# Designing an antibody Fv against a bacterial endonuclease

The surface that the antibody covered on this bacterial endonuclease had two parts: a patch of β-strands with a neighboring helix, and the C-terminal helix with its short tail. All structures and binding outcomes described here were computed predictions, not measurements.

Target sequence: MWFCYIVKCSDSSYYVGITKDLESRVSEHNAGYGSAYTAARRPVRLLWYEEHETRSSATKREGQIKRWRRAQKETLIAERSHSPV

Starting design: VH: QVKLQQSGAEFVKAGASVKLSCKTSGYSSKLAITHWVKQSPGQGLEWIGEIFPFLGVINYNQKFKGKATLTVDKSSSTAYMHLNSLTSEDSAVYYCTSSRRGQSSWGQGTTVTVSS VL: DIELTQSPLSLPVSLGDQASISCTSSQSLLTSNGKDGLHWYLQKPGQSPKLLIYTEKNNFSGVPDRFSGSGSGTDFTLKISRVEAADLGIYFCSQSLKLPYTFGGGTKLEIK

Modelled complex:
């Protein structure tokens, strides 16, 4: 199981990534081991994620979201995952 | 397979409060979201709210804000819904659910009967 | 809130008939991914609701192919190609696009 995710950084910027373990990855970001971008902008907070069966699928989604303008990312965060009740 | 066991029927007077429980057994992802749903014979199904402990998120249907309070005890894998200031309009079957992508499980329901 | 309207409210059938249930949304349920945030549940007598179809057209695990979902945007249909006794009960559509999540009023599938 892979995840595509969005965190909000301390400067209110968004960071998009993929991982197999959301909790561990957010902890890595906040410990300064996640990326240079997020290390300089700690703390980060998880805002959104989406499950993917393959790394390839998660990577394609990550690339798509990274190209979006801020307003489009905010729309996605607000739309919720489409899991049934 | 996740199983949800809900607490037993409640027979209470108007003005009282109740706390309903929903215990998860079997495989349960910490990424699962717990929902609560009200079923009234004349009103069908109403979403009360959700609690997502992984993100620390609780969302309520505005209709139930102030009426319902959702909590989770992670150590016992039990979700709770507290209903306050009960009226006859709160008489219903209340379900908990556990959901994530590709998975959905509903508890058996708890009947709450409020008398005047 | 997104309102879901189901039709008919009651659908009497004979076993073996085809059944068709409509759900109409007050707002489009189409997402940026081209997926619709619409789901179908069946509540059999004396039981809790159970997921039947998710994301408009995907049969949940163990749901036979005689159940099919179709539609897009605001108008959705659930079809049952050959009704069996086990299919009797109340069908609900639901949306998970926007908070608060909402359900249709239900369609009771019953024997003539």
């Amino acid at each position: 199981m892979w995840f595509c995710y969005i965190v909000k950084c301390s400067d209110s910027s968004y960071y998009v990534g993929i991982t197999k373990d959301l909790e561990s990855r957010v902890s890595e970001h906040n410990a300064g081991y996640g990326s240079a971008y997020t290390a300089a902008r700690r703390p980060v907070r998880l805002l959104w994620y989406e499950e993917h069966e393959t790394r390839s699928s998660a990577t394609k989604r990550e690339g798509q979201i990274k190209r979006w303008r801020r307003a489009q990312k905010e729309t996605l965060i607000a739309e919720r995952s489409h899991s049934p009740v | 397979q996740v199983k949800l066991q809900q607490s037993g029927a409640e027979f209470v007077k108007a003005g009282a409060s109740v706390k309903l429980s929903c215990k998860t057994s079997g495989y349960s992802s910490k990424l699962a979201i717990t929902h609560w749903v009200k079923q009234s014979p004349g009103q069908g199904l109403e979403w009360i709210g959700e609690i997502f402990p992984f993100l620390g998120v609780i969302n309520y249907n505005q209709k139930f804000k102030g009426k319902a309070t959702l909590t989770v005890d992670k150590s016992s894998s039990t979700a709770y819904m507290h209903l306050n200031s009960l009226t006859s309009e709160d008489s219903a079957v209340y379900y908990c659910t556990s959901s994530r992508r590709g998975q959905s499980s509903w508890g058996q329901g708890t009947t709450v009967t409020v008398s005047s | 809130d997104i309102e879901l309207t189901q039709s008919p409210l009651s659908l009497p059938v004979s076993l073996g008939d085809q059944a068709s249930i409509s759900c109409t949304s007050s707002q489009s349920l189409l997402t940026s991914n081209g997926k619709d945030g619409l789901h179908w549940y069946l509540q059999k007598p004396g039981q809790s609701p159970k997921l039947l179809i998710y994301t408009e057209k995907n049969n949940f695990s163990g749901v036979p192919d005689r159940f099919s979902g179709s539609g897009s945007g605001t108008d959705f249909t659930l079809k049952i190609s050959r009704v069996e006794a086990a299919d009797l009960g109340i069908y609900f559509c639901s949306q998970s696009l926007k908070l608060p999540y909402t359900f249709g009023g239900g369609t009771k599938l019953e024997i003539k």

The prefixes H: and L: mark the binder's heavy and light chains, and residues without a prefix belong to the target. Numbering is sequential along each chain and follows no antibody scheme.

At the start, heavy-chain CDR-H1 and CDR-H2 lay against F3, L22, L46 and Y49, with a salt bridge from H:K30 to E23. CDR-H3 reached E51, while the tail residues P84 and V85 sat between the two chains. Each trial was compared with the working design, the best so far, and its mutations were kept only if they improved on it.

## Trial 1: L:H39Y and L:S96M

L:H39 in CDR-L1 rested on P84, and L:S96 in CDR-L3 hydrogen-bonded to the backbone of S83. Mutating them to tyrosine and methionine left the ranking about the same. Both new side chains packed on P84, but the pose shifted, and V85 traded contacts with H:H35 and H:T97 for light-chain ones. The added bulk seemed to rearrange the packing without improving it.

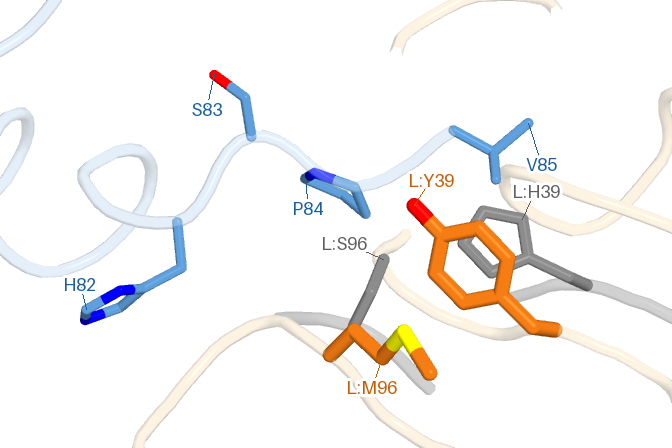
L:H39Y and L:S96M near target S83, P84 and V85, with old side chains in gray, new ones in orange and target residues in blue. These views use one predicted model apiece and draw its polar contacts as dashes; the text goes by what most predictions agree on, which may be fewer bonds.

## Trial 2: H:R100F and L:Y54K

H:R100 in CDR-H3 formed a salt bridge with E51, while framework residue L:Y54 only grazed P84. The double mutant was level with the working design by the score. The phenylalanine hardly reached E51, and the lysine remained marginal at P84. The lost salt bridge may have mattered little, or changes in the contacts of neighboring H:R101 may have offset it.

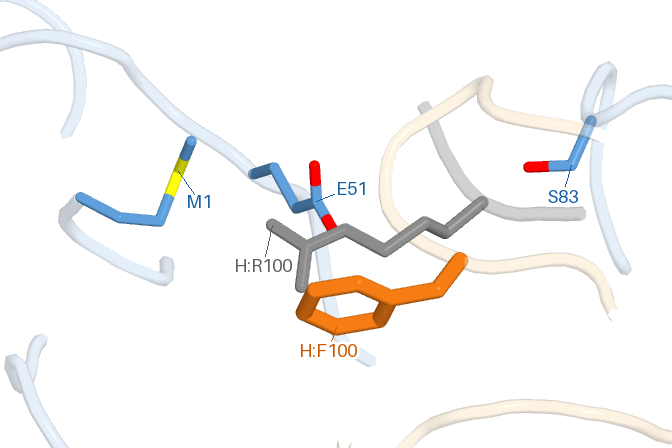
H:R100F with target M1, E51 and S83.

## Trial 3: L:N33W

This mutation replaced a CDR-L1 asparagine that hydrogen-bonded to R61. It was computed to be essentially neutral. The tryptophan lay against R61, L76 and H82, so broader packing probably just made up for the missing hydrogen bond.

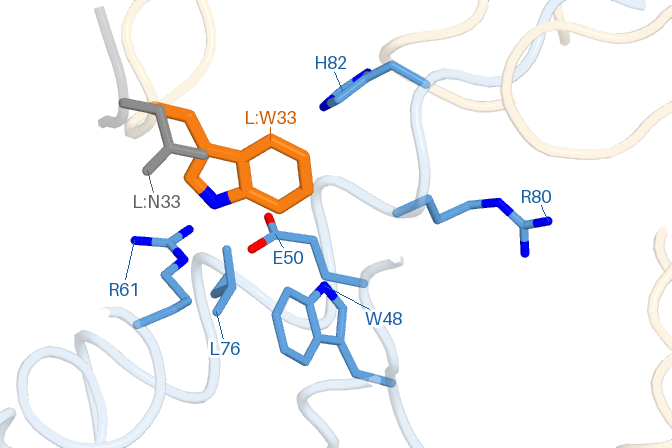
L:N33W with target R61, L76 and H82.

## Trial 4: L:S96T

Threonine added a methyl group to the serine that bonded to the S83 backbone. The design ranked about as before. No pose was predicted reliably, however, so the result was uncertain and had no structural explanation.

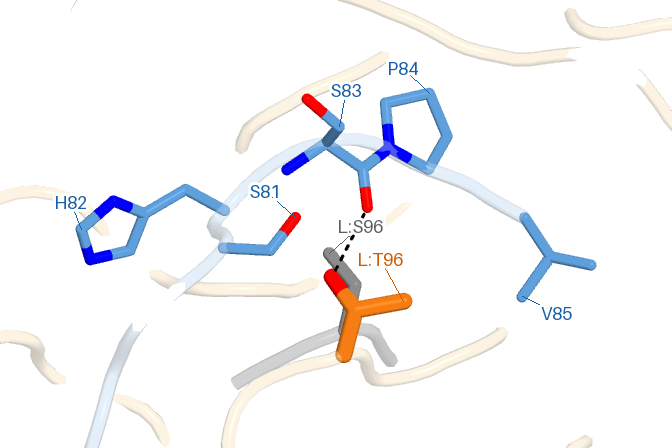
L:S96T with target residues S81 through V85.

## Trial 5: H:R100V and L:S96E

These mutations replaced the arginine paired with E51 and the serine bonded to S83. Together they were neither superior nor inferior by the score. The valine brushed P84 and V85, the glutamate packed on P84, and H:H35 and H:T97 lost contact with V85. As in trial 2, the H:R100 salt bridge appeared dispensable. The starting sequence remained the working design.

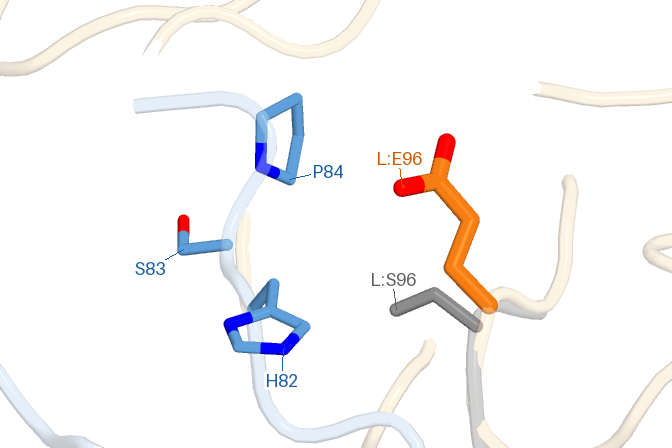
L:S96E with target H82, S83 and P84.

## Trial 6: H:F54I and L:G37I

H:F54 in CDR-H2 packed against L22, E23 and L46, whereas L:G37 in CDR-L1 had no steady target contact. With isoleucine at both positions, the design ranked far better and became the working design.

H:I54 kept L22 and E23 and met Y49 in place of L46, while L:I37 packed on H82. H:L55 also reached L47 and L:S96 bonded to the H82 backbone, although H:R101 lost its hydrogen bonds. The branched side chain may have fitted the hydrophobic patch more closely, and replacing glycine may have filled a gap beside H82. Neither mutation was tested alone, so the credit belonged to the pair.

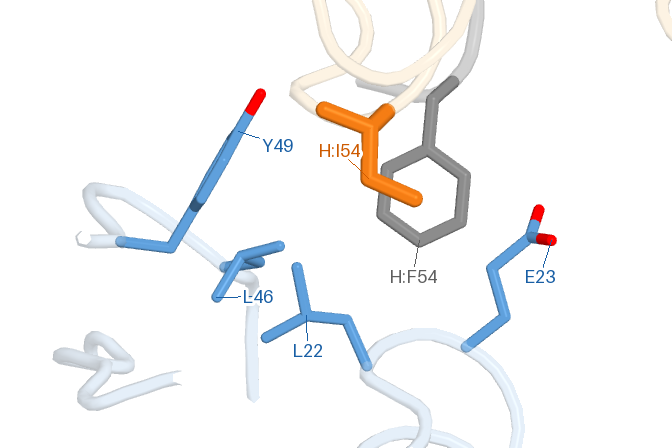
H:F54I with target L22, E23, L46 and Y49.

## Trial 7: H:F52D and H:R101N

H:F52 in CDR-H2 packed on Y49 and R80, and H:R101 in CDR-H3 had no steady contact at this stage. The pair of mutations was computed to be strongly unfavorable.

The aspartate hydrogen-bonded to Y49 and formed a salt bridge with R80, while residue H:N101 touched M1 and bonded to E51 through its backbone. However, H:K30 lost E23, and H:L31 lost its backbone bond to Y49. New polar contacts, which carry a cost in shed water, plausibly could not replace the aromatic packing, although the two mutations were not separated.

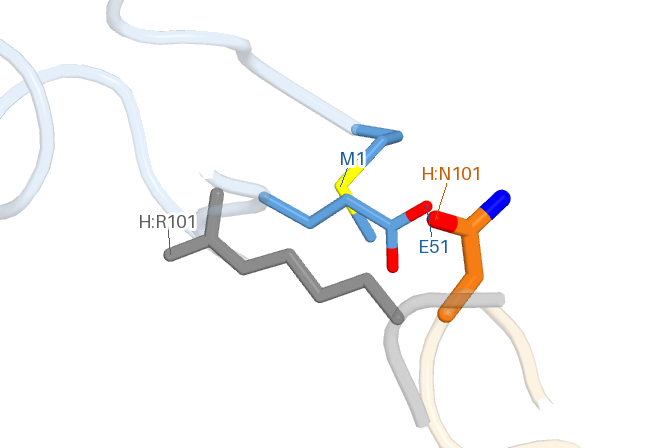
H:R101N with target M1 and E51, the old binder laid onto the new pose.

## Trial 8: H:H35E and H:I54M

H:H35 in CDR-H1 touched V85, and H:I54 covered L22, E23 and Y49. Glutamate and methionine at these positions made the design far inferior by the score. The glutamate paired with R80, and the methionine retained only L22. The pose shifted, breaking the H:K30 salt bridge and the H:W47 contact with V85. Either a charge beside the valine or poorer packing at H:54 could have been responsible.

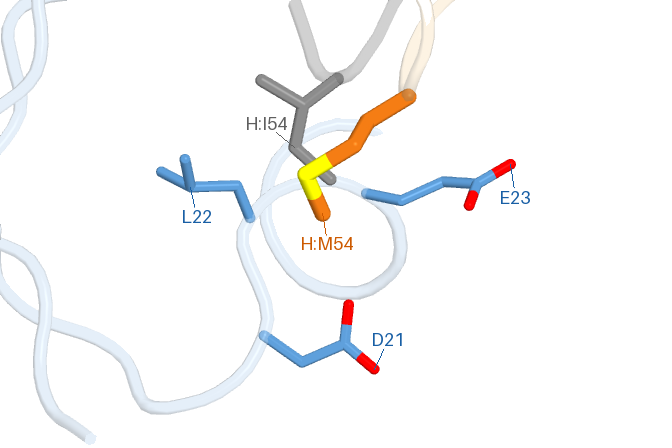
H:I54M with target D21, L22 and E23, the old binder laid onto the new pose.

## Trial 9: H:S104T

H:S104 in CDR-H3 hydrogen-bonded to the backbone of V85. Its mutation to threonine was computed to be favorable and was carried into the working design. The threonine only skimmed P84 and V85. L:S96 gained packing on H82, while H:S99 lost its bond to the P84 backbone. These contacts did not clearly explain the gain, though the branched residue may have steadied the loop.

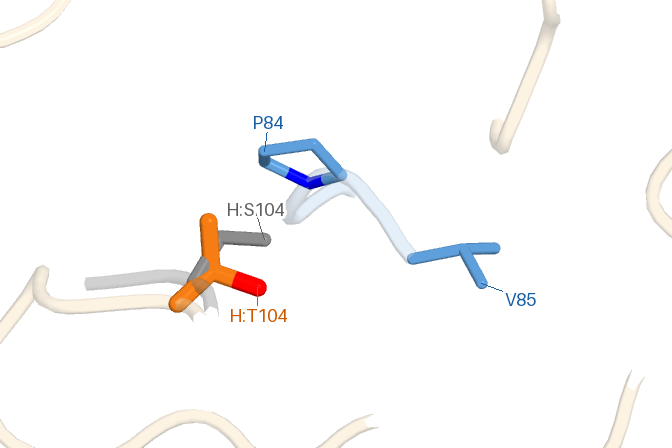
H:S104T with target P84 and V85.

## Trial 10: L:T31H

L:T31 in CDR-L1 made only faint contact with H82. With histidine there, the design ranked worse. The ring packed on E79 and H:T104 moved closer to the tail, but L:N33 lost the hydrogen bond it had by then formed with E79. H:F52 and H:L55 also came away from R80. The larger residue may have displaced the C-terminal helix from these partners.

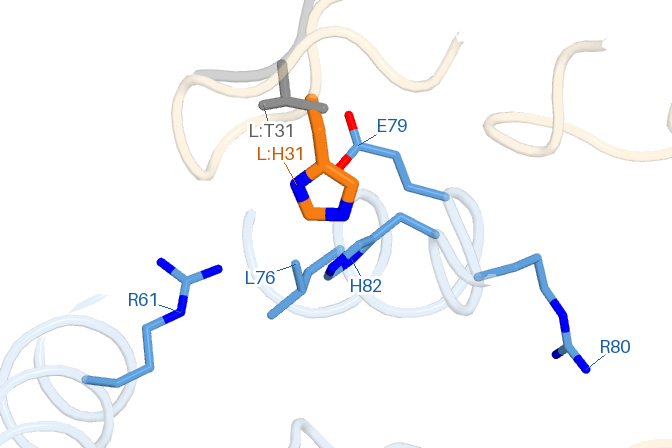
L:T31H with target E79, R80 and H82, the old binder laid onto the new pose.

## Trial 11: H:L31Y and H:G56E

H:L31 in CDR-H1 packed on F3 and Y49 and bonded to Y49 through its backbone, while H:G56 in CDR-H2 had no steady contact. Mutating both barely moved the ranking. The tyrosine preserved the leucine's contacts and added L22, and the glutamate stayed clear of the target. A backbone bond needs no particular side chain, which may explain the tolerance at H:31.

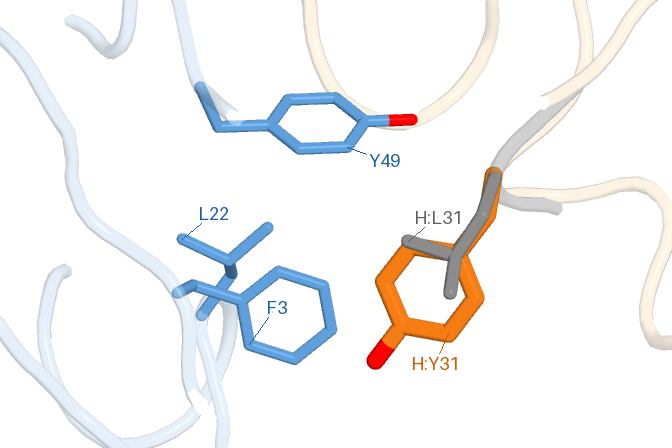
H:L31Y with target F3, L22 and Y49.

## Trial 12: H:T97M and H:R101K

In CDR-H3, H:T97 packed on V85, and H:R101 now formed salt bridges with E51 and E53. The double mutant was inferior by the score. Methionine still touched V85, but lysine only packed on E51, without either salt bridge. The V85 backbone lost its bond to H:W106 and gained one to L:S94. Crowding of the tail or the lost charge pairs could have accounted for the decline.

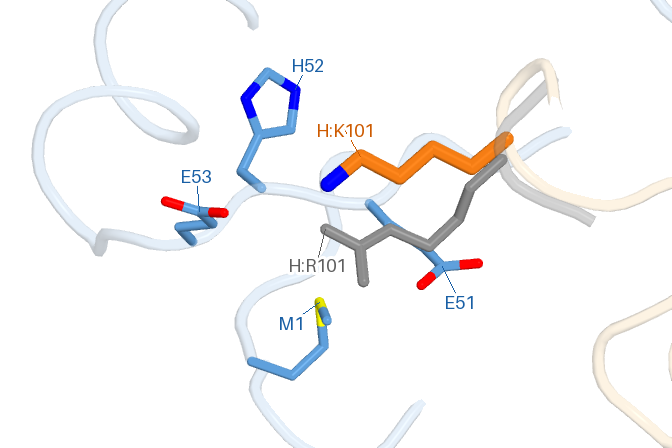
H:R101K with target M1, E51 and E53.

## Trial 13: H:R101Q

Here the arginine bridging E51 and E53 was mutated alone, to uncharged glutamine. The change was computed to make little difference. Glutamine packed on E51 much as lysine had. The salt bridges therefore seemed to contribute little, which pointed toward H:T97M as the likelier cause of the decline in trial 12.

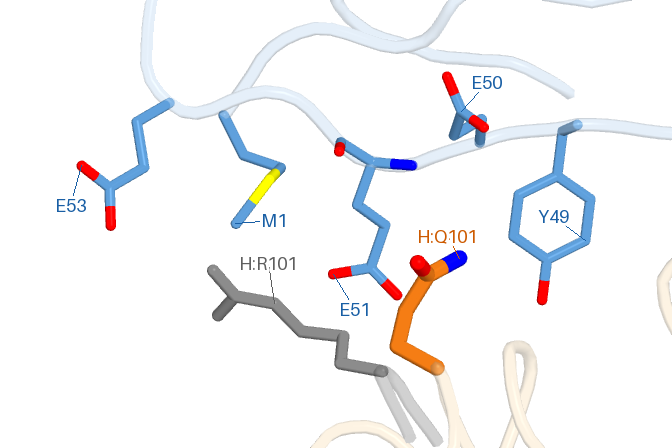
H:R101Q with target Y49, E51 and E53.

## Trial 14: H:L55F

H:L55 in CDR-H2 lay across L46, L47, Y49 and R80. Phenylalanine ranked about level with it. The ring kept those contacts and added W48, and L:K35 gained a salt bridge with E79, while L:S96 lost its packing on H82. Leucine apparently already covered the useful part of this hydrophobic surface.

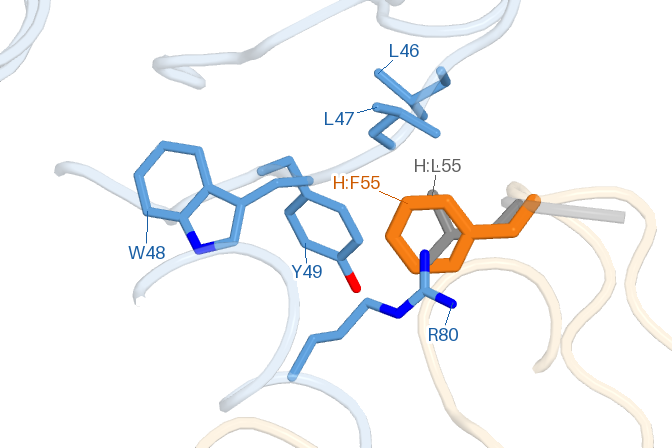
H:L55F with target residues L46 through Y49, and R80.

## Trial 15: H:F52W

Tryptophan replaced the phenylalanine that packed on Y49 and R80. By the score, the two designs were comparable. The indole kept both contacts and added a hydrogen bond to Y49. Taken with trial 7, this suggested that an aromatic face mattered more here than a bond to Y49.

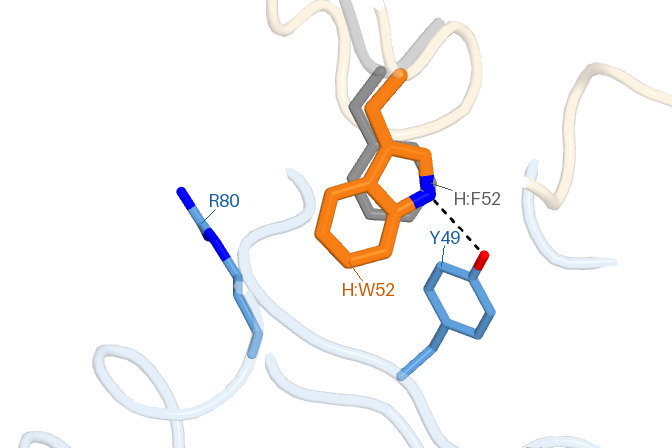
H:F52W with target Y49 and R80.

## Trial 16: H:L55R and L:S96E

H:L55 covered the strand patch and R80, while L:S96 packed on H82 and bonded to the backbones of H82 and S83. Introducing the two charges made the design rank far worse, and no reliable pose emerged. Arginine would plausibly be a poor match for a hydrophobic patch beside positively charged R80. L:S96E had been tolerated in trial 5, but that was before the serine gained its H82 contacts, so either mutation could have contributed.

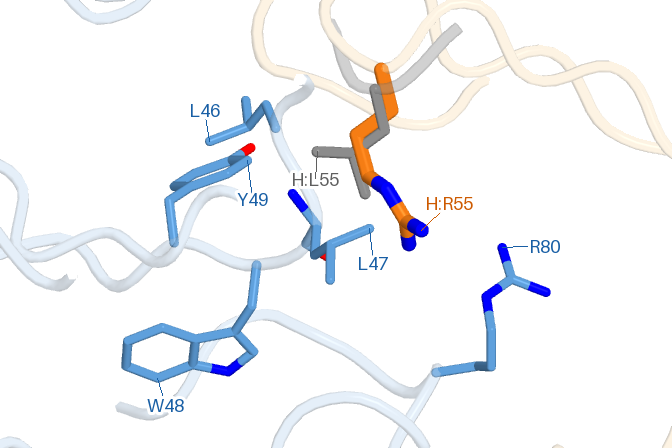
H:L55R with target residues L46 through Y49, and R80.

## The final design

The best design was that of trial 9, which carried H:F54I, L:G37I and H:S104T. It ranked far better than the start, and its interface was predicted with moderate confidence.

Final design: VH: QVKLQQSGAEFVKAGASVKLSCKTSGYSSKLAITHWVKQSPGQGLEWIGEIFPILGVINYNQKFKGKATLTVDKSSSTAYMHLNSLTSEDSAVYYCTSSRRGQTSWGQGTTVTVSS VL: DIELTQSPLSLPVSLGDQASISCTSSQSLLTSNGKDILHWYLQKPGQSPKLLIYTEKNNFSGVPDRFSGSGSGTDFTLKISRVEAADLGIYFCSQSLKLPYTFGGGTKLEIK

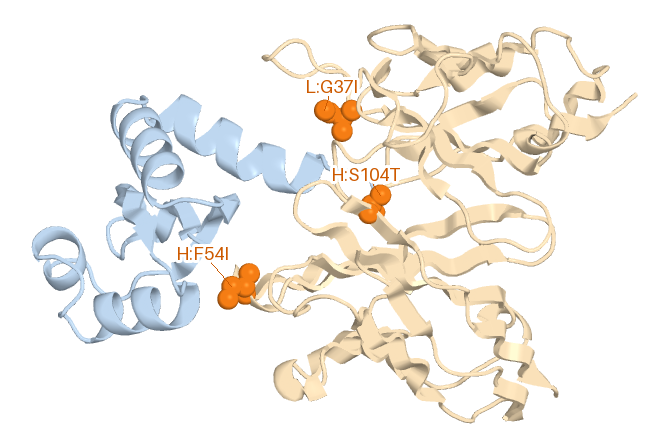
The final complex, with the target in pale blue, the binder in pale orange and side chains that differ from the start as orange spheres.

## What this target wants from a binder

The predictions favored nonpolar cover over the strand patch and its neighboring helix: an aromatic at H:52 against Y49 and R80, isoleucine at H:54 against L22, and leucine or phenylalanine at H:55. H:31 accepted leucine or tyrosine. The H:K30 salt bridge to E23 looked worth preserving, though it was never tested directly.

At the C-terminus, the favored arrangement placed L:I37 on H82, L:S96 against the tail's backbone, and threonine at H:104. V85 was enclosed by H:H35, H:W47, H:T97, L:Y101 and L:F103, with its backbone bonded to H:W106 and L:Y41. The salt bridges from H:R100 and H:R101 appeared less important.

The predictions argued against histidine at L:31 and, less directly, against extra bulk at H:97. Above all, they disfavored designs that put charges at the packing positions H:35, H:52 or H:55. Each of those charges came with a second mutation, but all three designs ranked far worse, even the two that formed a new salt bridge with R80.